# Antibody substitutions at the interface with an archaeal cupin

The target is a cupin domain-containing protein from Archaea, possibly a single domain of it.

Target sequence: MKIINMRDLKEVSSSGERGQVIIIDCINEKDIVLGVREIGPNSMAPKRPHHHPLRQAMFVIEGTGFVTNGIERYRFKPGDFIVIDTNEEHYFESEGERVKMIEVRFP

Starting Fv, with heavy chain (HC) and light chain (LC) each numbered sequentially: VH: QVQLQQSGAELARPGASVKLSCKATGYTFTSHWMQWVKQRPGQGMEWIGAIKPDNGFTRYTQKFKGKATLTADKSSSTAFMQLRSLASEDSAVYYCARYKFIGEKAQLDYWGQGTTLTVSS VL: QAVVTQESALTTSPGETVTLTCRSSTGAVTDLHNPNWVQEKPDHLFTGLIGGTSIRVPGVPARFSGSLIGDKAALTITGAQTEDEAIYFCALVINGNLVFGGGTKLTVL

The predicted pose of the binder on its target:
């Protein structure tokens, strides 16, 4: 049994024309990921190309934005769960404030 | 003024490939999705897939996976659709259409003039 | 496989009000289906009219309105004009796919 604070985990960040994205993983294994994702304001986090079929769930801690697959677009807010089935392609858009989410990927 | 200018008519043989283009003017090409639609006489219209030009994100209907490949060139504001392994059922008029989100809703607001593809044996 | 159904043909006269409908095989049409209406005139001239059930594309005449009527999406032309003679397609988002109806040929005379 362990307790790990996210402040003690490695922070991977990027910035560019798509805005700032911060990645903090607690678990990052072949078939399971658990971590925190932060998206800067007015930014997007495009889905990474991946051949392996993993399911994905997000929990919104802070901020508002949209999740879209190019045909549907849904607004999210703090407290929302975003459940994405295997092979359902999508990306996230932030609005005028930072978005913070928990991400779980699993079979 | 928003305009989608598609490439000219194509004649192709079975088994060949063709690449259709859709040049966008009058708006920021990278800001909106582009949809591709197939129209055959008496068959109505079928959605093929979508592309977001700023990040290259693509999506296809199941029927067109492996048949169609969507790309975009940001420097020329041009979307492309490649169709491979052509057969007679690929003879159709193909359209690009802009798909503009307004919050959670969207509009197919501007359409290209269509490209006629004829696949003859 | 979802099927979107429209009237195959309708006839109206100038000045009359006509309503075109759009039905889904999967159940009642709602705002979540994001109903769109598109006009096709001769030589493959496509013009977007309405999306999101009722939101007119900028520049579309006010005589075109969109709504939900019962279990269907509807396009209403209030005071039809001779230039409104065209084929009208609806499109719905069903299970993450964009699905078009067969089109309604509207004759105005």

All structures and outcomes described here come from a model's prediction of the interface, and none is an experimental measurement.

## HC CDR-H2 and the surrounding loops

The first candidate, HC K52M, is predicted to improve binding. HC Lys52 only grazes target Tyr91, whereas methionine rests against target Met44, suggesting that this spot suits an uncharged, hydrophobic side chain. Other contacts shift too: HC Phe57 reaches target Met44, the HC Thr58 backbone hydrogen-bonds to target Tyr91, and HC Lys74 forms a salt bridge with target Glu17. This candidate becomes the running best.

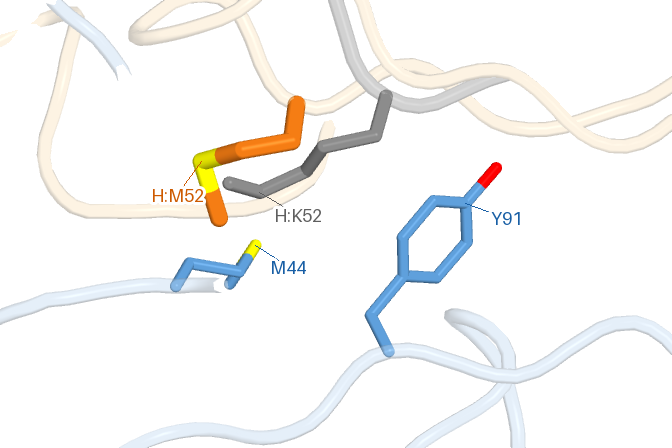
HC K52M beside target Met44 and Tyr91, with the old side chain in gray, the new one in orange and target residues in blue. These views use one predicted model apiece and draw its polar contacts as dashes; a bond that most other predictions lack is treated as absent in the text.

With HC F101L, predicted binding is reduced. In CDR-H3, Phe101 lies along target Gly70, Ile71, Glu72 and Arg73, but leucine retains only Arg73. A broad, flat ring probably covers this stretch better than a branched aliphatic group. Phe101 stays.

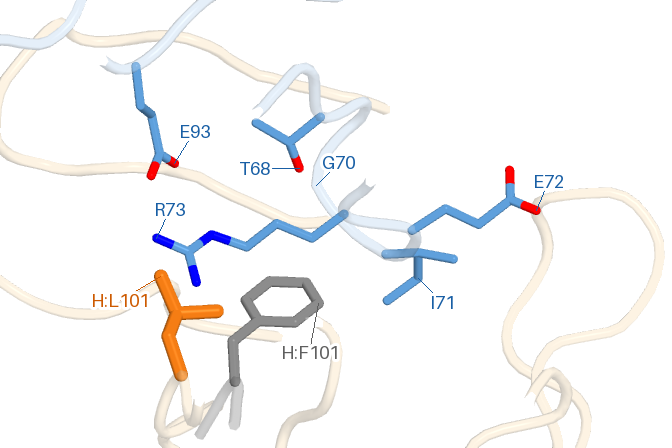
HC F101L with target Thr68, Gly70 to Arg73, and Glu93.

The combination HC D54Y/F57L/Y99I with LC G96L is predicted to impair binding. HC Tyr54 gains hydrogen bonds to the backbone of target Glu17 and Arg18, HC Leu57 shifts toward target Glu89 and His90, and LC Leu96 reaches target Glu88. However, HC Ile99 has no hydroxyl and loses the tyrosine's hydrogen bond to the target Ile71 backbone. That loss is a plausible cause, though four simultaneous substitutions cannot be separated. None is retained.

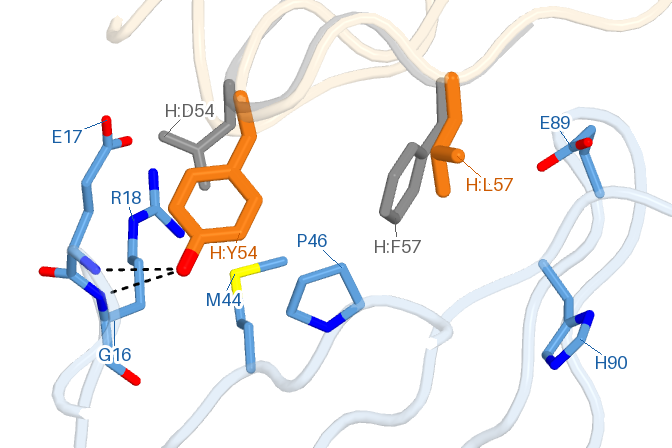
HC F57L/D54Y near target Glu17, Arg18, Met44, Pro46, Glu89 and His90, with the old binder laid onto the new pose.

LC N97Q leaves predicted binding unchanged. Both amides in this CDR-L3 position merely brush target Ile71, so the extra methylene apparently has little to act on. The running best is unaltered.

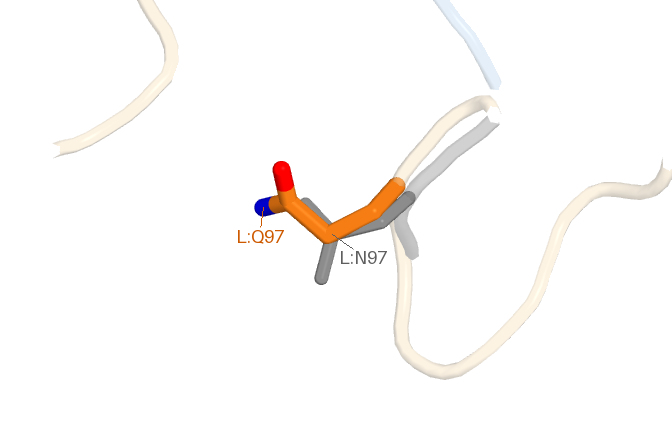
LC N97Q, with no target residue near enough to be drawn.

For HC F57Y, predicted affinity also holds steady. Phe57 contacts target Arg18, Met44, Pro46 and Tyr91. Tyrosine gives up Arg18 but reaches Ala45 and Lys47 and hydrogen-bonds to the backbone of Pro46 and Lys47. The new bonds may only repay the cost of taking these polar groups out of water. The substitution is not adopted.

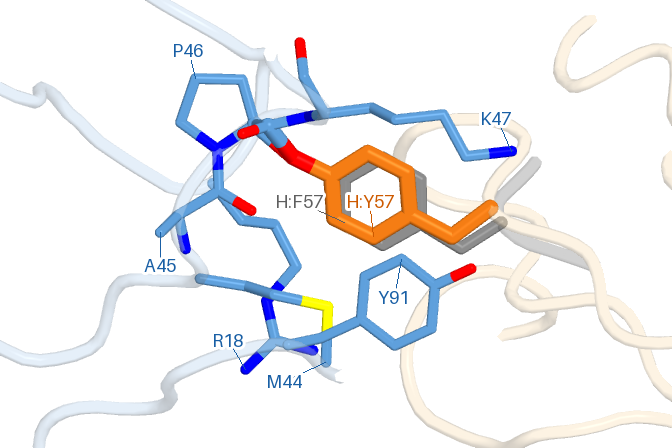
HC F57Y with target Arg18, Met44 to Lys47, and Tyr91.

HC F57P likewise makes no appreciable difference to predicted binding. Proline keeps only target Tyr91, and the hydrogen bond from HC Thr58 to that residue disappears. The contacts do not explain this tolerance, but an aromatic ring seems dispensable here. The running best nevertheless keeps Phe57.

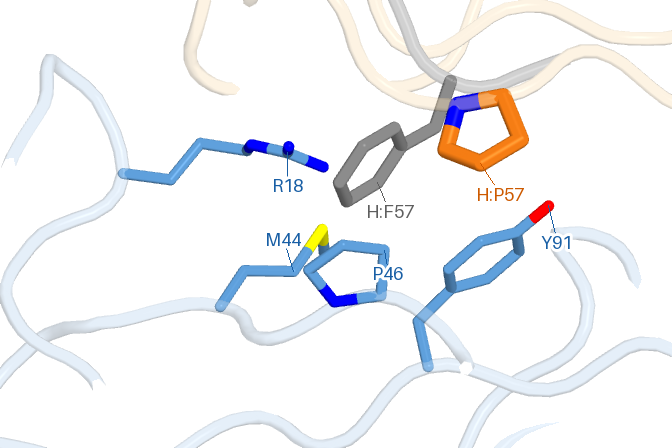
HC F57P with target Arg18, Met44, Pro46 and Tyr91.

## HC CDR-H1 and its neighbours in CDR-H2 and CDR-H3

HC W33V is predicted to stabilize the complex. The CDR-H1 tryptophan presses against target Gly70 and Tyr91, which valine scarcely reaches. Meanwhile HC Met52 gains target Tyr91, HC Asp54 gains target Met44, and HC Phe57 exchanges target Met44 and Pro46 for Asn69. Removing the bulky indole may let CDR-H2 settle more favorably, so a residue in contact is not necessarily a helpful one. Val33 is carried forward.

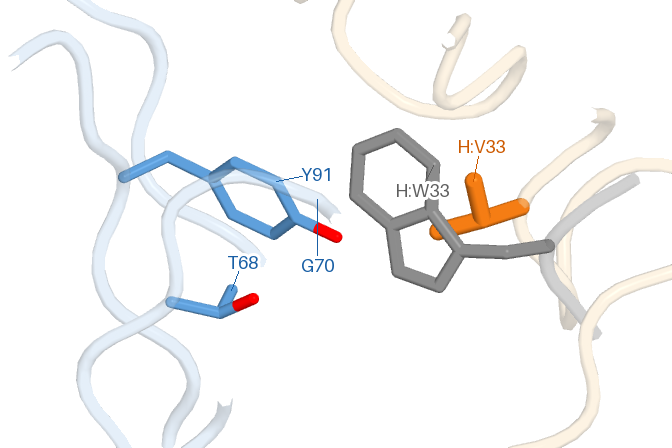
HC W33V with target Thr68, Gly70 and Tyr91.

Predicted binding is unchanged by HC G56F. Neither glycine nor phenylalanine makes a persistent contact with the target from this CDR-H2 position, and the running best remains as it is.

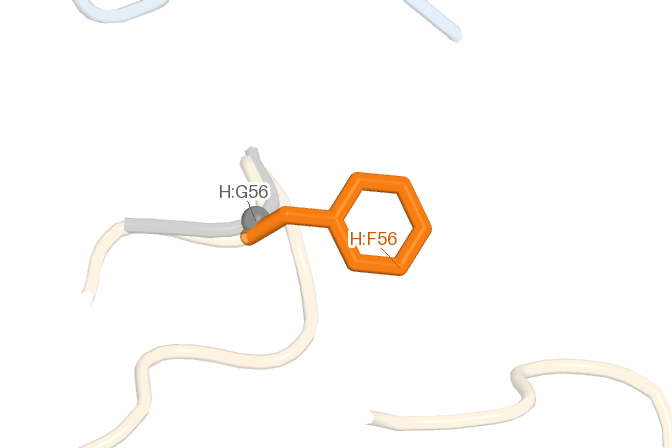
HC G56F, with no target residue within drawing range.

Next door, HC N55W is predicted to destabilize the complex. Asn55 sits lightly against target Met44, Ala45 and Tyr91, while tryptophan makes fuller contact with Arg18, Pro46 and Tyr91. HC Asp54, however, now lies close to the equally negative target Glu17. Accommodating the large ring may therefore cost more than its contacts return. Asn55 is retained.

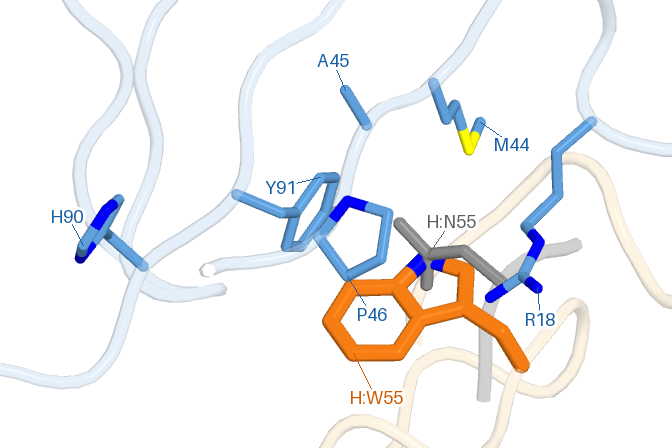
HC N55W with target Arg18, Met44 to Pro46, His90 and Tyr91.

Predicted affinity falls with HC E104D. In CDR-H3, Glu104 extends along target Arg73, Tyr74 and Arg75 and hydrogen-bonds to the Arg75 backbone. Aspartate has the same charge but is one methylene shorter, and keeps only a faint contact with Arg73. Reach thus appears to matter at this strand, although HC Asp54 also approaches target Glu17 again. Glu104 stays.

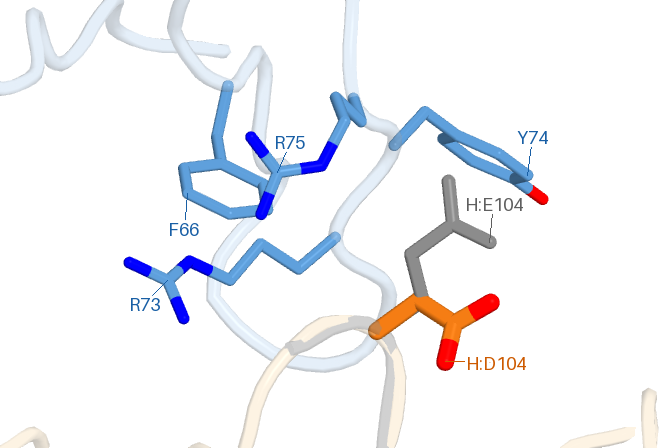
HC E104D with target Phe66, Arg73, Tyr74 and Arg75.

HC F101Y has no clear effect on predicted binding. Tyrosine keeps target Arg73 and exchanges the contacts with Ile71 and Glu72 for a hydrogen bond to Thr68. Taken with the leucine result, this suggests that the position prefers an aromatic ring, with or without a hydroxyl. Phe101 remains in the running best.

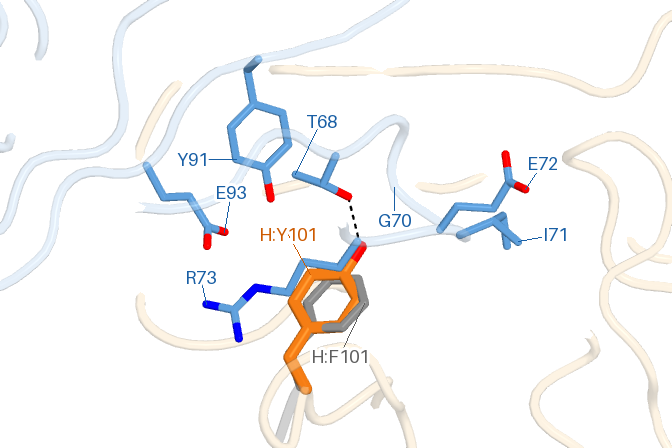
HC F101Y with target Thr68, Gly70 to Arg73, Tyr91 and Glu93.

HC V33Y/F101I/E104D with LC L98V is predicted to impair binding severely. The complex can no longer be modelled reliably, so new contacts cannot be read. The candidate restores bulk at HC 33, removes the ring at HC 101 and shortens HC 104, all directions that were unfavorable individually. It also trims LC Leu98, a partner of target Ile71. No single substitution can be blamed, and all are discarded.

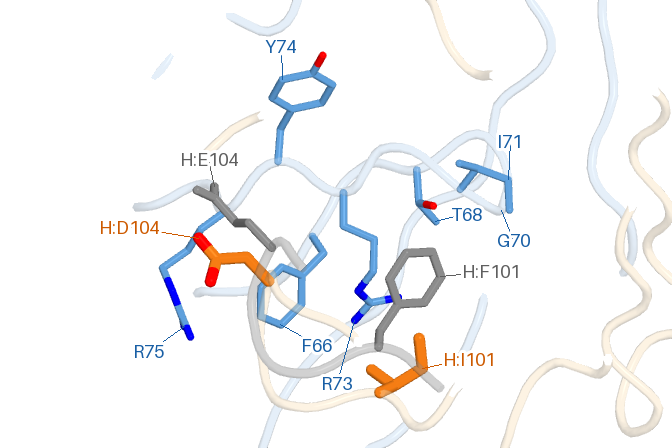
HC E104D/F101I with target Phe66, Thr68, Gly70, Ile71 and Arg73 to Arg75.

With HC S31T, predicted affinity stays about level. Serine in this CDR-H1 position skims target Arg18 and Met44, and threonine skims only Arg18, as befits a peripheral site. Ser31 is kept.

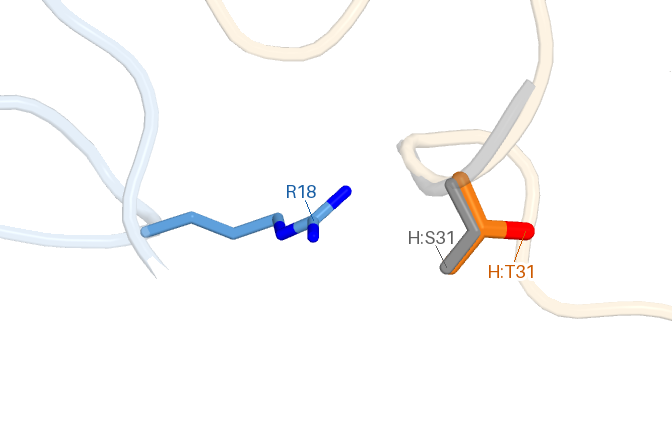
HC S31T beside target Arg18.

## The tip of CDR-H2 and the CDR-H3 edge

Predicted binding is improved by HC D54Y/G56F with LC N34Q/N97Q. HC Tyr54 lies against target Gly19, Ser43 and Met44, and HC Phe56 now covers target Glu17 and Arg18. HC Asn55 gains a hydrogen bond to the target Ala45 backbone, while HC Lys74 trades its salt bridge with target Glu17 for a backbone hydrogen bond.

LC Gln34 makes no stable contact and LC Gln97 remains marginal, which points to the HC pair without isolating it. Replacing HC Asp54 removes a negative charge near target Glu17 and may reposition the loop so that Phe56 can engage. All four substitutions enter the running best.

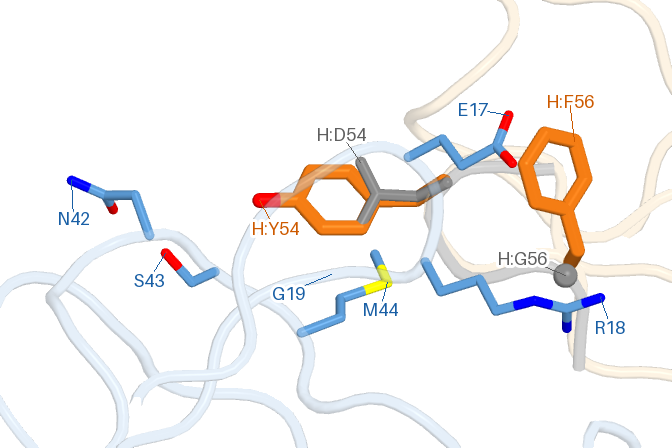
HC D54Y/G56F with target Glu17 to Gly19 and Asn42 to Met44.

HC A50T/Y54R/F101Y/E104D lowers predicted affinity. On the HC, Thr50 meets target Gly70, Arg54 hydrogen-bonds to the backbone of target Glu17 and Asn42, and Tyr101 bonds to target Thr68 and Gly70. Against these gains, HC Asp104 again loses the target Arg75 backbone, HC Phe56 leaves target Glu17 and Arg18, and HC Asn55 loses its bond to target Ala45. E104D was unfavorable alone and probably contributes, but the other effects are unresolved. The candidate is set aside.

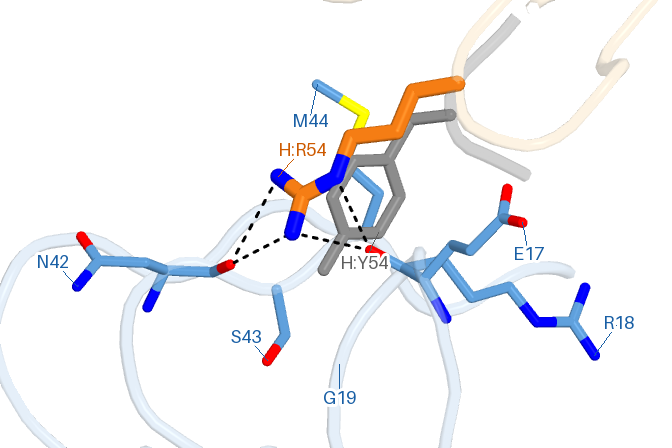
HC Y54R with target Glu17 to Gly19 and Asn42 to Met44.

HC N55Y/Y99R/F101N with LC G96L is predicted to destabilize the complex greatly, and no dependable binding arrangement emerges. The candidate removes both CDR-H3 rings that contact target Ile71 and replaces the HC asparagine bonded to target Ala45. Disturbing both regions together could explain the result, but the individual contributions are unknown. The running best stands.

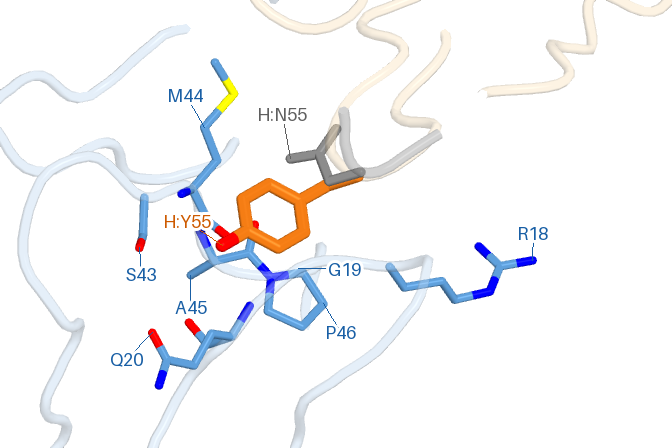
HC N55Y with target Arg18 to Gln20 and Ser43 to Pro46, the variant laid onto the earlier design's pose.

The reversion HC F56G is predicted to impair binding. Glycine cannot replace the ring's contacts with target Glu17 and Arg18. This isolates a contribution from Phe56, which was neutral when introduced alone. Its value evidently depends on the accompanying substitutions, most plausibly the nearby HC Tyr54. Phe56 is retained.

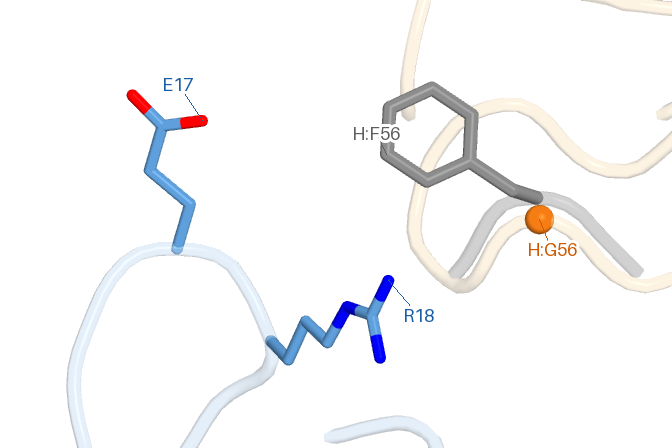
HC F56G with target Glu17 and Arg18.

With HC N55M/R59L/G103R/E104K, predicted affinity falls sharply. HC Met55 contacts target Met44, Pro46 and Tyr91 but lacks the bond to Ala45, and HC Leu59 loses the bond to the target Asn69 backbone. HC Arg103 gains a salt bridge with target Glu95 yet sits close to target Arg75, while HC Lys104 retains only slight contacts. HC Phe56 also disengages. Lost hydrogen bonds and positive charge beside the target's arginines are both likely contributors, and the candidate is rejected.

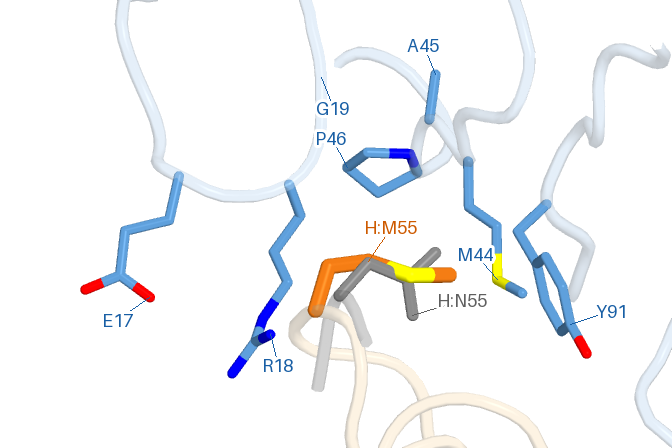
HC N55M with target Glu17 to Gly19, Met44 to Pro46, and Tyr91.

## The interface as a whole

The best design overall carries HC W33V/K52M/D54Y/G56F and LC N34Q/N97Q. It is predicted to bind far better than the starting Fv, with a confidently modelled interface.

Sequence of this design: VH: QVQLQQSGAELARPGASVKLSCKATGYTFTSHVMQWVKQRPGQGMEWIGAIMPYNFFTRYTQKFKGKATLTADKSSSTAFMQLRSLASEDSAVYYCARYKFIGEKAQLDYWGQGTTLTVSS VL: QAVVTQESALTTSPGETVTLTCRSSTGAVTDLHQPNWVQEKPDHLFTGLIGGTSIRVPGVPARFSGSLIGDKAALTITGAQTEDEAIYFCALVINGQLVFGGGTKLTVL

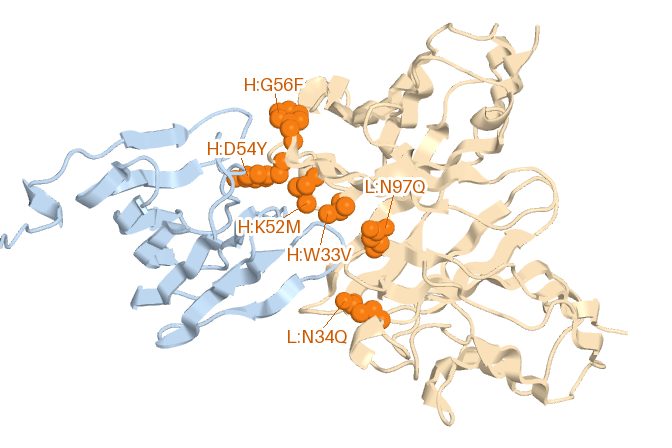
The whole final complex, with the target in pale blue, the binder in pale orange and side chains that differ from the start as orange spheres.

Along target Asn69 to Arg75, the predictions favor preserving a series of backbone hydrogen bonds: from HC Arg59 to Asn69, HC Gln35 to Gly70, HC Tyr99 to Ile71 and HC Glu104 to Arg75, with the HC Gly103 backbone bonding to Arg73. HC Trp47, LC Val93 and LC Leu98 surround target Ile71 with hydrophobic side chains. Single substitutions support an aromatic ring at HC 101 and the full length of glutamate at HC 104, while the other positions here were changed only in combination or not at all.

Around target Glu17, Arg18, Met44 and Tyr91, the predictions favor methionine at HC 52, asparagine at HC 55, and phenylalanine at HC 56 in the company of HC Tyr54. A small side chain at HC 33 appears to give this loop room. HC 57 tolerates quite different residues, and conservative substitutions at HC 31 and LC 97 matter little.

The predictions argue against tryptophan at HC 33 or 55, leucine at HC 101 and aspartate at HC 104. More tentatively, they discourage negative charge beside target Glu17, positive charge beside target Arg73 and Arg75, and giving up an established backbone hydrogen bond for added contact elsewhere.